# Side-chain preferences of a minibinder against L-2-amino-thiazoline-4-carboxylic acid hydrolase

The target is L-2-amino-thiazoline-4-carboxylic acid hydrolase from Eubacteriales, although the sequence used may represent only one domain. Its binding site is largely helical and combines small, aliphatic and aromatic side chains with several polar and charged ones.

Target sequence: MSVKHNEPKFTDPATMACRGAVEHRATWMALLYEQAKEQGADAEKMCREAIRKCGHIHGDNMYKPLCEDPDSAADFGRAFFSGQGAKNMEIDVLESSHDSLVAEFRQCPLVQAWEKLGYKGKELELLCDMAMDGDRGIADQMGLTLDITKTIAAGDGCCHLHFHK

The binder has 63 residues and meets this site with two helices and their adjoining loops.

Starting binder sequence: SNYPDEDVFMFIYDLGAEMEDEFLEVMKDNGISDEKVDEIADRMEEVTDEFLDEFYEFRDEKN

All structures and binding outcomes described here are computed predictions, not experimental measurements. Each mutant is built on, and compared with, the current lead, which is initially the starting design. Substitutions always refer to the binder.

## p.Phe9Thr

The p.Phe9Thr mutant is predicted to bind far worse, and the starting design remains the current lead. Phe9, in the binder's first helix, rests against target Cys18 and Ala21. With threonine there, the binder cannot be placed reliably on the target. A short, polar side chain probably cannot cover these small target residues as a phenyl ring does.

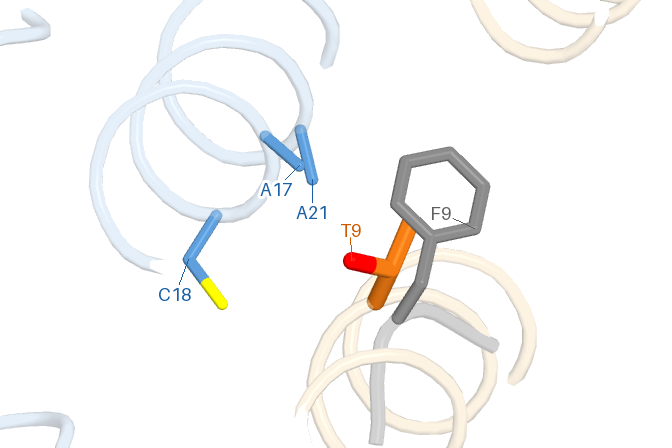
The p.Phe9Thr substitution, with the old side chain in gray, the new one in orange, and target Ala17, Cys18 and Ala21 in blue. Here and below, any dashes link polar atoms that lie close in one sampled model; the description keeps to bonds found in a majority of the models.

## p.Ile12Tyr/p.Leu15Tyr

Together, p.Ile12Tyr/p.Leu15Tyr are expected to help, and this mutant becomes the current lead. In the first helix, Tyr12 keeps the contacts of isoleucine with target Cys18 and Gln84, gives up Ala21, and adds a hydrogen bond to the backbone of Gly85. Binder Tyr15 stays against target His58 while exchanging Met62 for Arg25. Elsewhere, binder Asn2 loses its backbone hydrogen bond to target Ala14. The combination of ring and hydroxyl at position 12 is a plausible source of the gain, but neither substitution is tested alone.

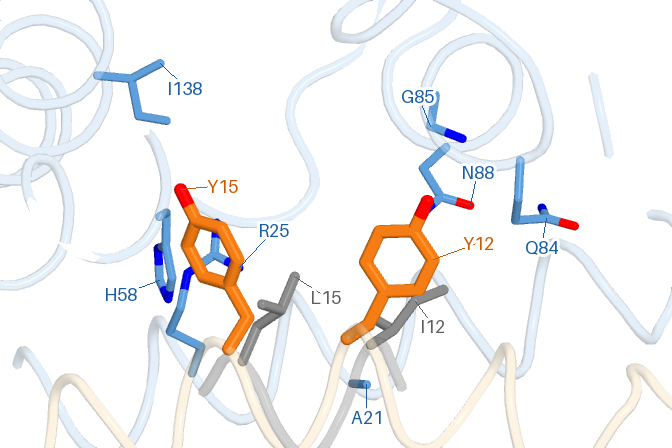
The p.Ile12Tyr/p.Leu15Tyr substitutions with target Ala21, Arg25, His58, Gln84 and Gly85.

## p.Tyr12Gln/p.Glu20Asp

Predicted binding is far worse with p.Tyr12Gln/p.Glu20Asp, and neither substitution is kept. In the current lead, Tyr12 bonds to target Gly85, while binder Glu20, further along the first helix, lies against target Trp28 and Leu32. The mutant yields no dependable model of the complex. Glutamine lacks the broad ring of tyrosine, and aspartate holds its charge closer to the backbone and suits helices less well than glutamate, so either could be responsible.

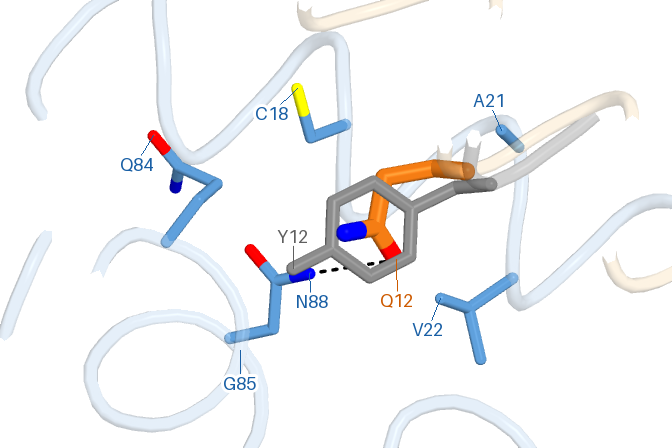
The p.Tyr12Gln substitution with target Cys18, Ala21, Gln84 and Gly85.

## p.Pro4Ile

The p.Pro4Ile mutant is predicted to bind far better and takes over as the current lead. In the binder's N-terminal loop, proline touches target Ala14 and Ala17, whereas isoleucine meets Pro13. Binder Phe58, in the second helix, also gains a contact with target Met16. Removing the constraint of the proline ring may let the loop settle differently while remaining hydrophobic, although these modest contact changes do not fully explain so large an effect.

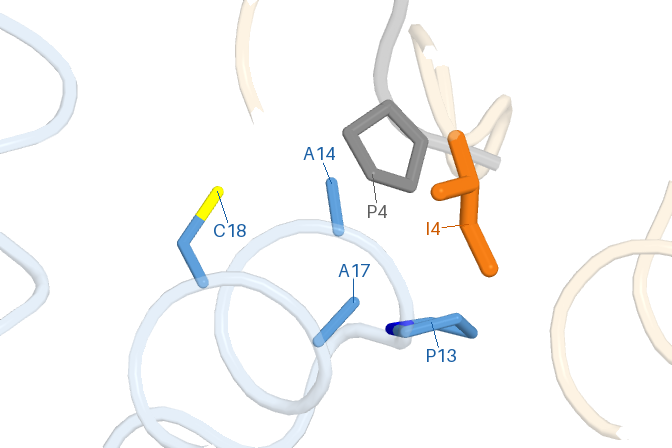
The p.Pro4Ile substitution with target Pro13, Ala14, Ala17 and Cys18.

## p.Lys62His

The p.Lys62His substitution leaves predicted binding essentially unchanged and is not adopted. At the end of the binder's second helix, lysine and histidine both touch target Pro13. This peripheral contact appears to be served equally by a flexible chain or a small ring.

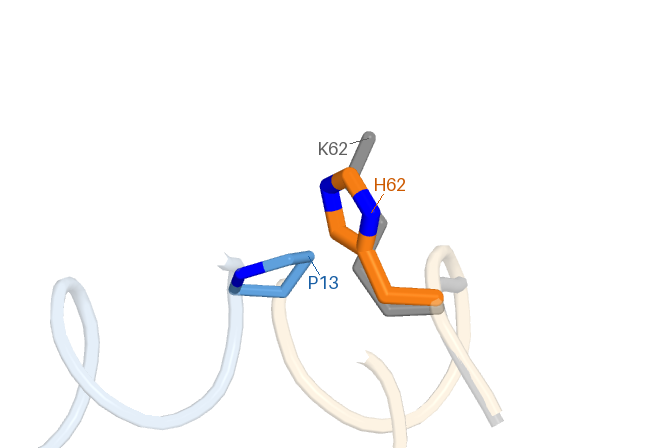
The p.Lys62His substitution beside target Pro13.

## p.Glu20Val

The p.Glu20Val substitution is expected to help and is carried into the current lead. Glutamate here touches only target Trp28, while valine reaches both Trp28 and Leu32. Binder Tyr13 shifts from target His24 to Trp28, and binder Ala17 joins it against that ring, although binder Glu18 loses its hydrogen bond to target His58. The likely benefit is that a compact hydrocarbon replaces a carboxylate on a nonpolar patch, where shielding a charge from water is costly.

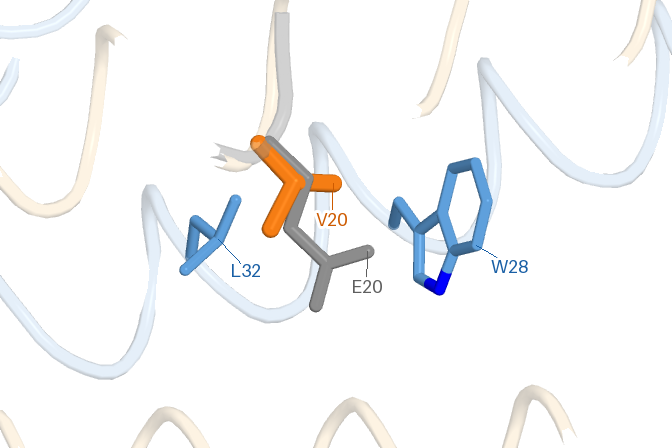
The p.Glu20Val substitution with target Trp28 and Leu32.

## p.Gly16Val

The p.Gly16Val substitution is expected to hurt, so glycine stays. Gly16, in the middle of the binder's first helix, only grazes target Arg25 and Trp28. Valine makes fuller contact, with His24 and Arg25, but binder Tyr13 and Ala17 both lose target Trp28. The added bulk may prevent the helix from approaching the tryptophan closely, which would make a residue with little contact of its own valuable for the room it leaves.

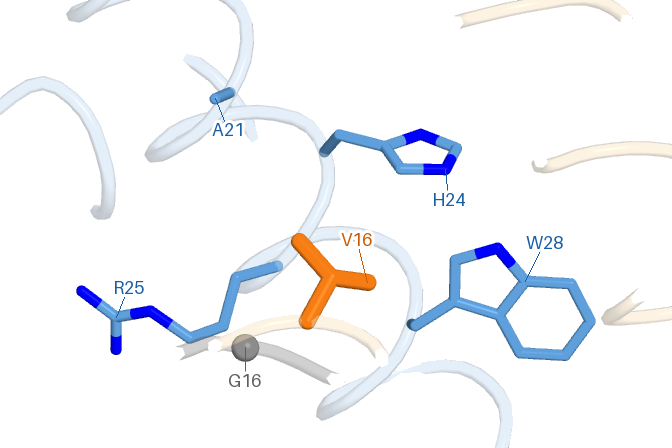
The p.Gly16Val substitution with target Ala21, His24, Arg25 and Trp28.

## p.Tyr12Thr/p.Gly16Leu

With p.Tyr12Thr/p.Gly16Leu, the design is predicted to bind far worse, and the current lead stands. No trustworthy arrangement of the two chains emerges. Threonine is probably too short to reproduce the contacts of Tyr12 with target Cys18, Gln84 and Gly85, and leucine may crowd target Arg25 and Trp28, which glycine only skims. Crowding would agree with the valine result, but the two effects cannot be separated.

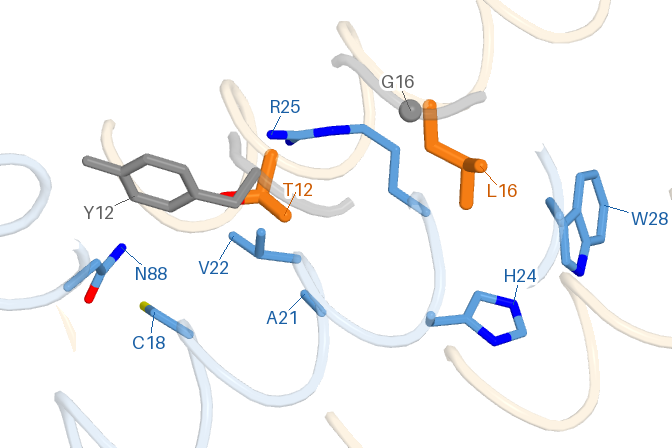
The p.Tyr12Thr/p.Gly16Leu substitutions with target Cys18, Ala21, His24, Arg25 and Trp28.

## p.Tyr15Leu/p.Thr48Gly

The p.Tyr15Leu/p.Thr48Gly mutant is predicted to bind better and becomes the current lead. Restoring leucine at binder position 15 keeps target His58 but gives up Arg25, Met62 and Tyr63. In the second helix, binder Thr48 hydrogen-bonds to target Trp28, whereas glycine scarcely reaches it or His24. The tryptophan now bonds to the backbone of binder Met44, and binder Glu18 regains its hydrogen bond to target His58. Smaller side chains may let the helices seat more comfortably, though the gain can only be assigned to the pair.

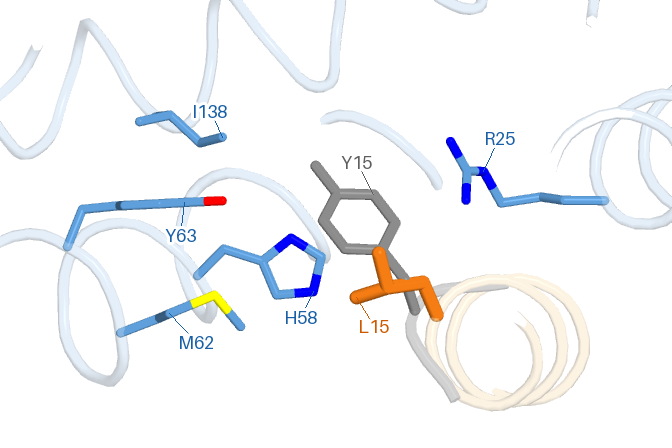
The p.Tyr15Leu substitution with target Arg25, His58, Met62 and Tyr63.

## p.Met19Phe/p.Met44Leu

No appreciable change in binding is predicted for p.Met19Phe/p.Met44Leu, and both methionines are retained. In the first helix, Phe19 keeps target Met29 and Leu32, loses Trp28, and extends to Ala50, Ile51 and Cys54. In the second, binder Leu44 preserves the backbone hydrogen bond to target Trp28 and the packing with Trp28 and Leu32, but loses Leu31. Gains and losses of hydrophobic contact may roughly cancel.

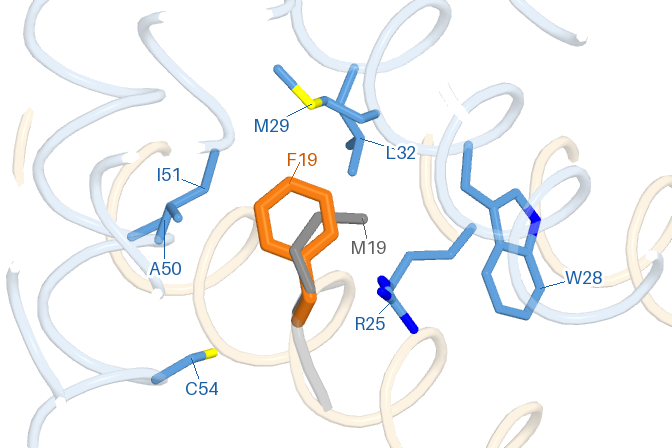
The p.Met19Phe substitution with target Trp28, Met29, Leu32, Ala50, Ile51 and Cys54.

## p.Glu22Ile/p.Arg43Met

The p.Glu22Ile/p.Arg43Met mutant is predicted to bind about as well as the current lead, which it does not replace. Glu22, in the first helix, touches target Ala50 and Cys54 and forms a salt bridge with Lys53. Isoleucine meets the same residues without the charge pair. In the second helix, binder Met43 settles against target Gln35, which arginine hardly reaches. Either the salt bridge contributes little or the new packing offsets its loss.

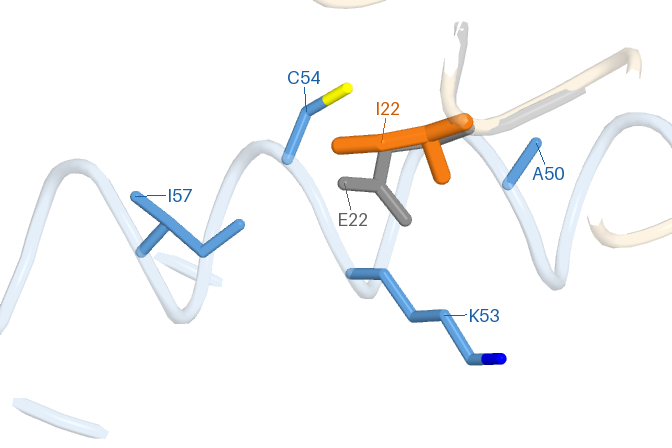
The p.Glu22Ile substitution with target Ala50, Lys53, Cys54 and Ile57.

## p.Asn2Asp

The p.Asn2Asp substitution is expected to be neutral and is not carried forward. Both side chains lie against target Pro13 from the binder's N-terminal loop. They are similar in shape, and the added charge seems to find no partner.

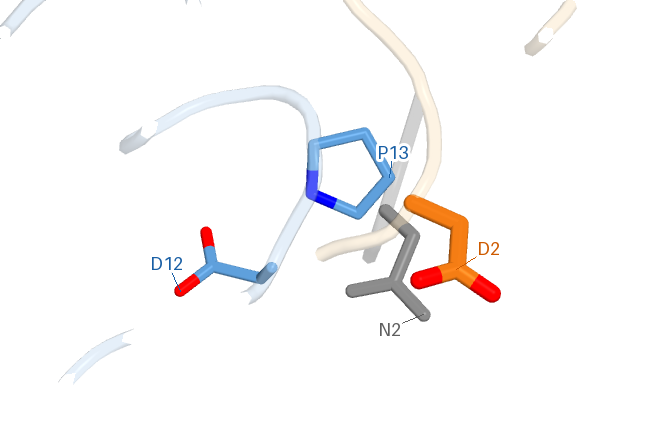
The p.Asn2Asp substitution with target Asp12 and Pro13.

## p.Glu18Thr

Predicted binding holds steady with p.Glu18Thr, so the current lead keeps glutamate. Threonine replaces the hydrogen bond from the first helix to target His58 with simple packing, while binder Leu15 gains target Met62 and binder Met19 gains target Cys54. The hydrogen bond appears replaceable, perhaps because neighbouring contacts compensate.

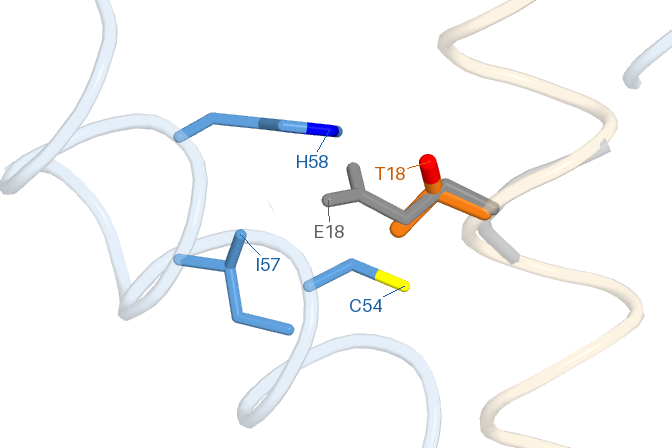
The p.Glu18Thr substitution with target Cys54, Ile57 and His58.

## p.Tyr13His/p.Val26Met

The p.Tyr13His/p.Val26Met pair is expected neither to help nor to hurt, and is set aside. Both positions lie in the first helix. The smaller ring of His13 keeps target Trp28 but loses His24, while binder Met26 touches target Met46, Glu49 and Ala50 just as valine does. The longer side chain finds no new partner, which may be why it brings no evident benefit.

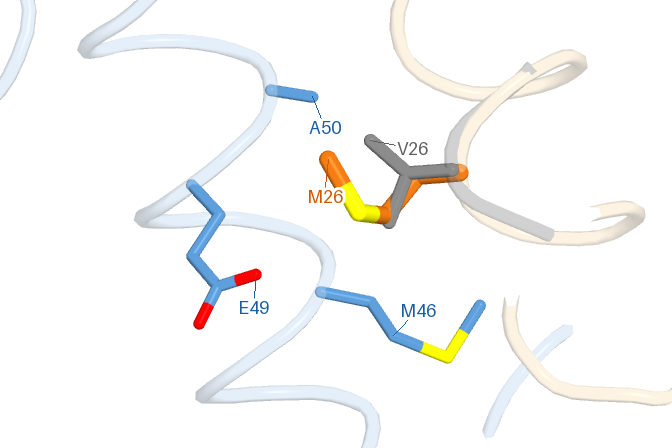
The p.Val26Met substitution with target Met46, Glu49 and Ala50.

## p.Glu22Asp

For p.Glu22Asp, predicted binding is about the same, and the current lead is unchanged. Aspartate remains against target Ala50, Lys53 and Cys54, but the shorter side chain no longer forms the salt bridge. With no compensating contact elsewhere, this suggests that the bridge adds little.

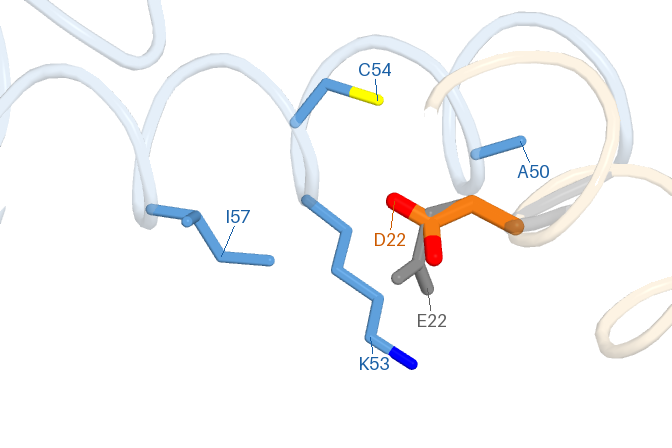
The p.Glu22Asp substitution with target Ala50, Lys53, Cys54 and Ile57.

## p.Glu22Leu

The p.Glu22Leu mutant is predicted to be on a par with the current lead and is not kept. Leucine touches target Lys53 and Cys54, losing both Ala50 and the salt bridge, while binder Met19 gains target Cys54. A hydrophobic side chain seems acceptable here without offering an advantage.

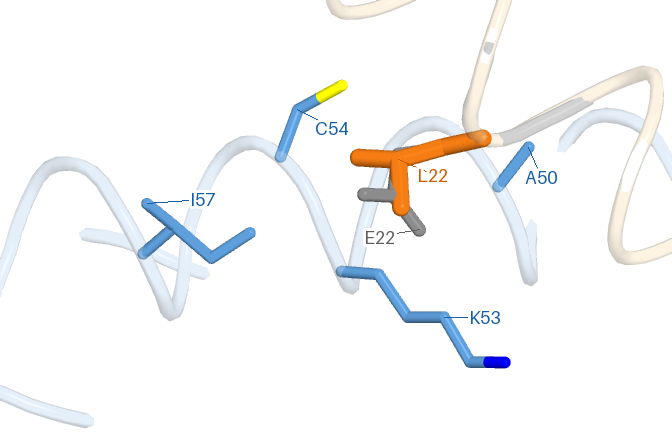
The p.Glu22Leu substitution with target Ala50, Lys53, Cys54 and Ile57.

## p.Glu22Lys/p.Phe58Tyr

Little difference in binding is expected from p.Glu22Lys/p.Phe58Tyr, and neither substitution is adopted. Lys22 keeps target Ala50 and Cys54, while binder Glu25 takes over the salt bridge to target Lys53, possibly cushioning the charge reversal. Late in the second helix, binder Tyr58 covers target Pro13, Met16 and Ala17 as phenylalanine does, suggesting that the shared ring supplies the contact.

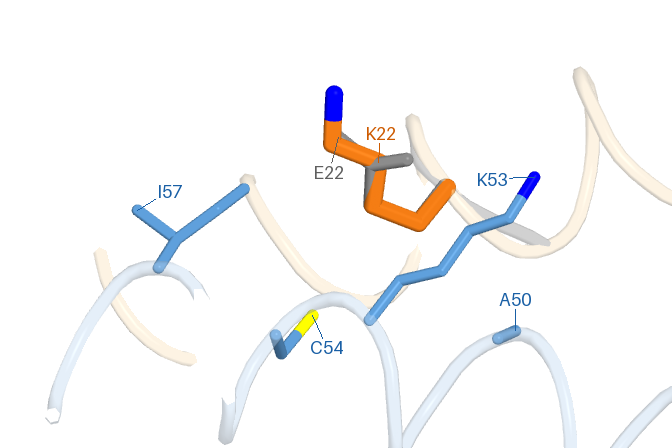
The p.Glu22Lys substitution with target Ala50, Lys53, Cys54 and Ile57.

## p.Met27Phe/p.Phe51Tyr

The p.Met27Phe/p.Phe51Tyr mutant has roughly the same predicted binding as the current lead, which stays in place. Late in the first helix, Phe27 matches the contacts of methionine with target Leu32, Ala36 and Met46. In the second, binder Tyr51 retains target Gly20, Ala21 and His24 and adds hydrogen bonds to the backbone of Gly20 and Ala21. These may only repay the cost of removing the hydroxyl from water, or be offset as binder Phe23 loses target Tyr33 and Met46.

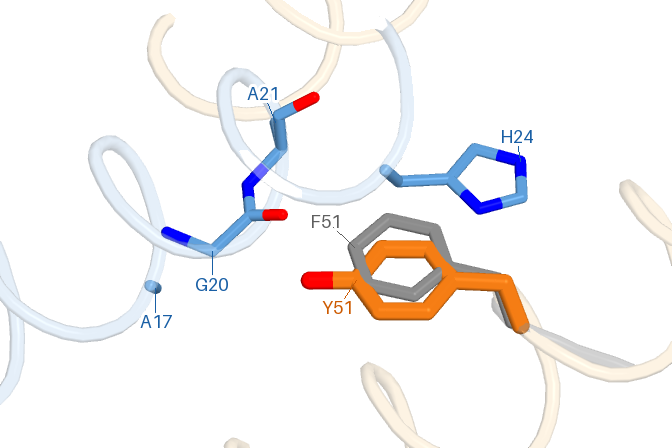
The p.Phe51Tyr substitution with target Ala17, Gly20, Ala21 and His24.

## The p.Pro4Ile/p.Ile12Tyr/p.Glu20Val/p.Thr48Gly design

The best design overall is the one produced by p.Tyr15Leu/p.Thr48Gly. Because position 15 returns to leucine, it differs from the start by p.Pro4Ile/p.Ile12Tyr/p.Glu20Val/p.Thr48Gly. It is predicted to bind far better than the starting design, and its interface is modelled with confidence.

Final binder sequence: SNYIDEDVFMFYYDLGAEMVDEFLEVMKDNGISDEKVDEIADRMEEVGDEFLDEFYEFRDEKN

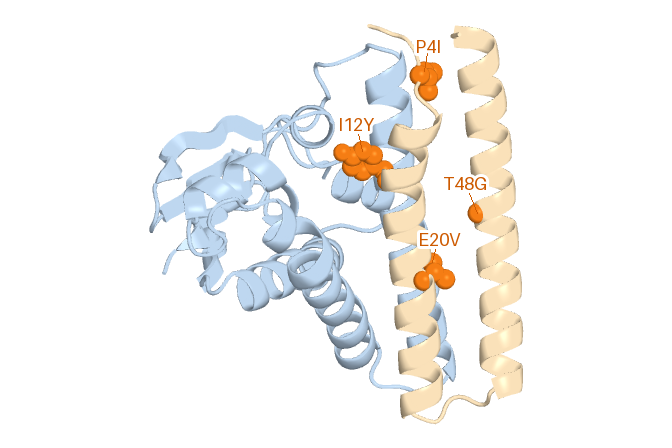
The whole final complex, with the target in pale blue, the binder in pale orange, and side chains that differ from the start as orange spheres.

## What the target wants from a binder

The predictions favor a close hydrophobic fit around target Trp28 and Leu32, supplied by binder Tyr13, Ala17, Met19, Val20, Met44 and Val47. Valine is preferred to glutamate at position 20, and glycine to a bulkier residue at 16. Leu15 and Gly48 are favored as a pair. Binder Phe23, Val26 and Met27 extend the nonpolar face towards target Met46, although Phe23 is never varied.

At the other end of the site, the predictions favor isoleucine at binder position 4, against target Pro13, and phenylalanine at 9, against target Ala17 and Ala21. Tyrosine at binder position 12 offers both packing and a hydrogen bond to target Gly85, though its support comes only from double mutants. Aromatic rings at binder positions 51 and 58 complete this surface.

Binder positions 2, 18, 62 and especially 22 tolerate the alternatives tried, and an individual salt bridge or hydrogen bond need not improve predicted binding. The changes to avoid are a small polar residue at position 9, probably also a polar, non-aromatic one at 12, added bulk at 16, and a negative charge at 20.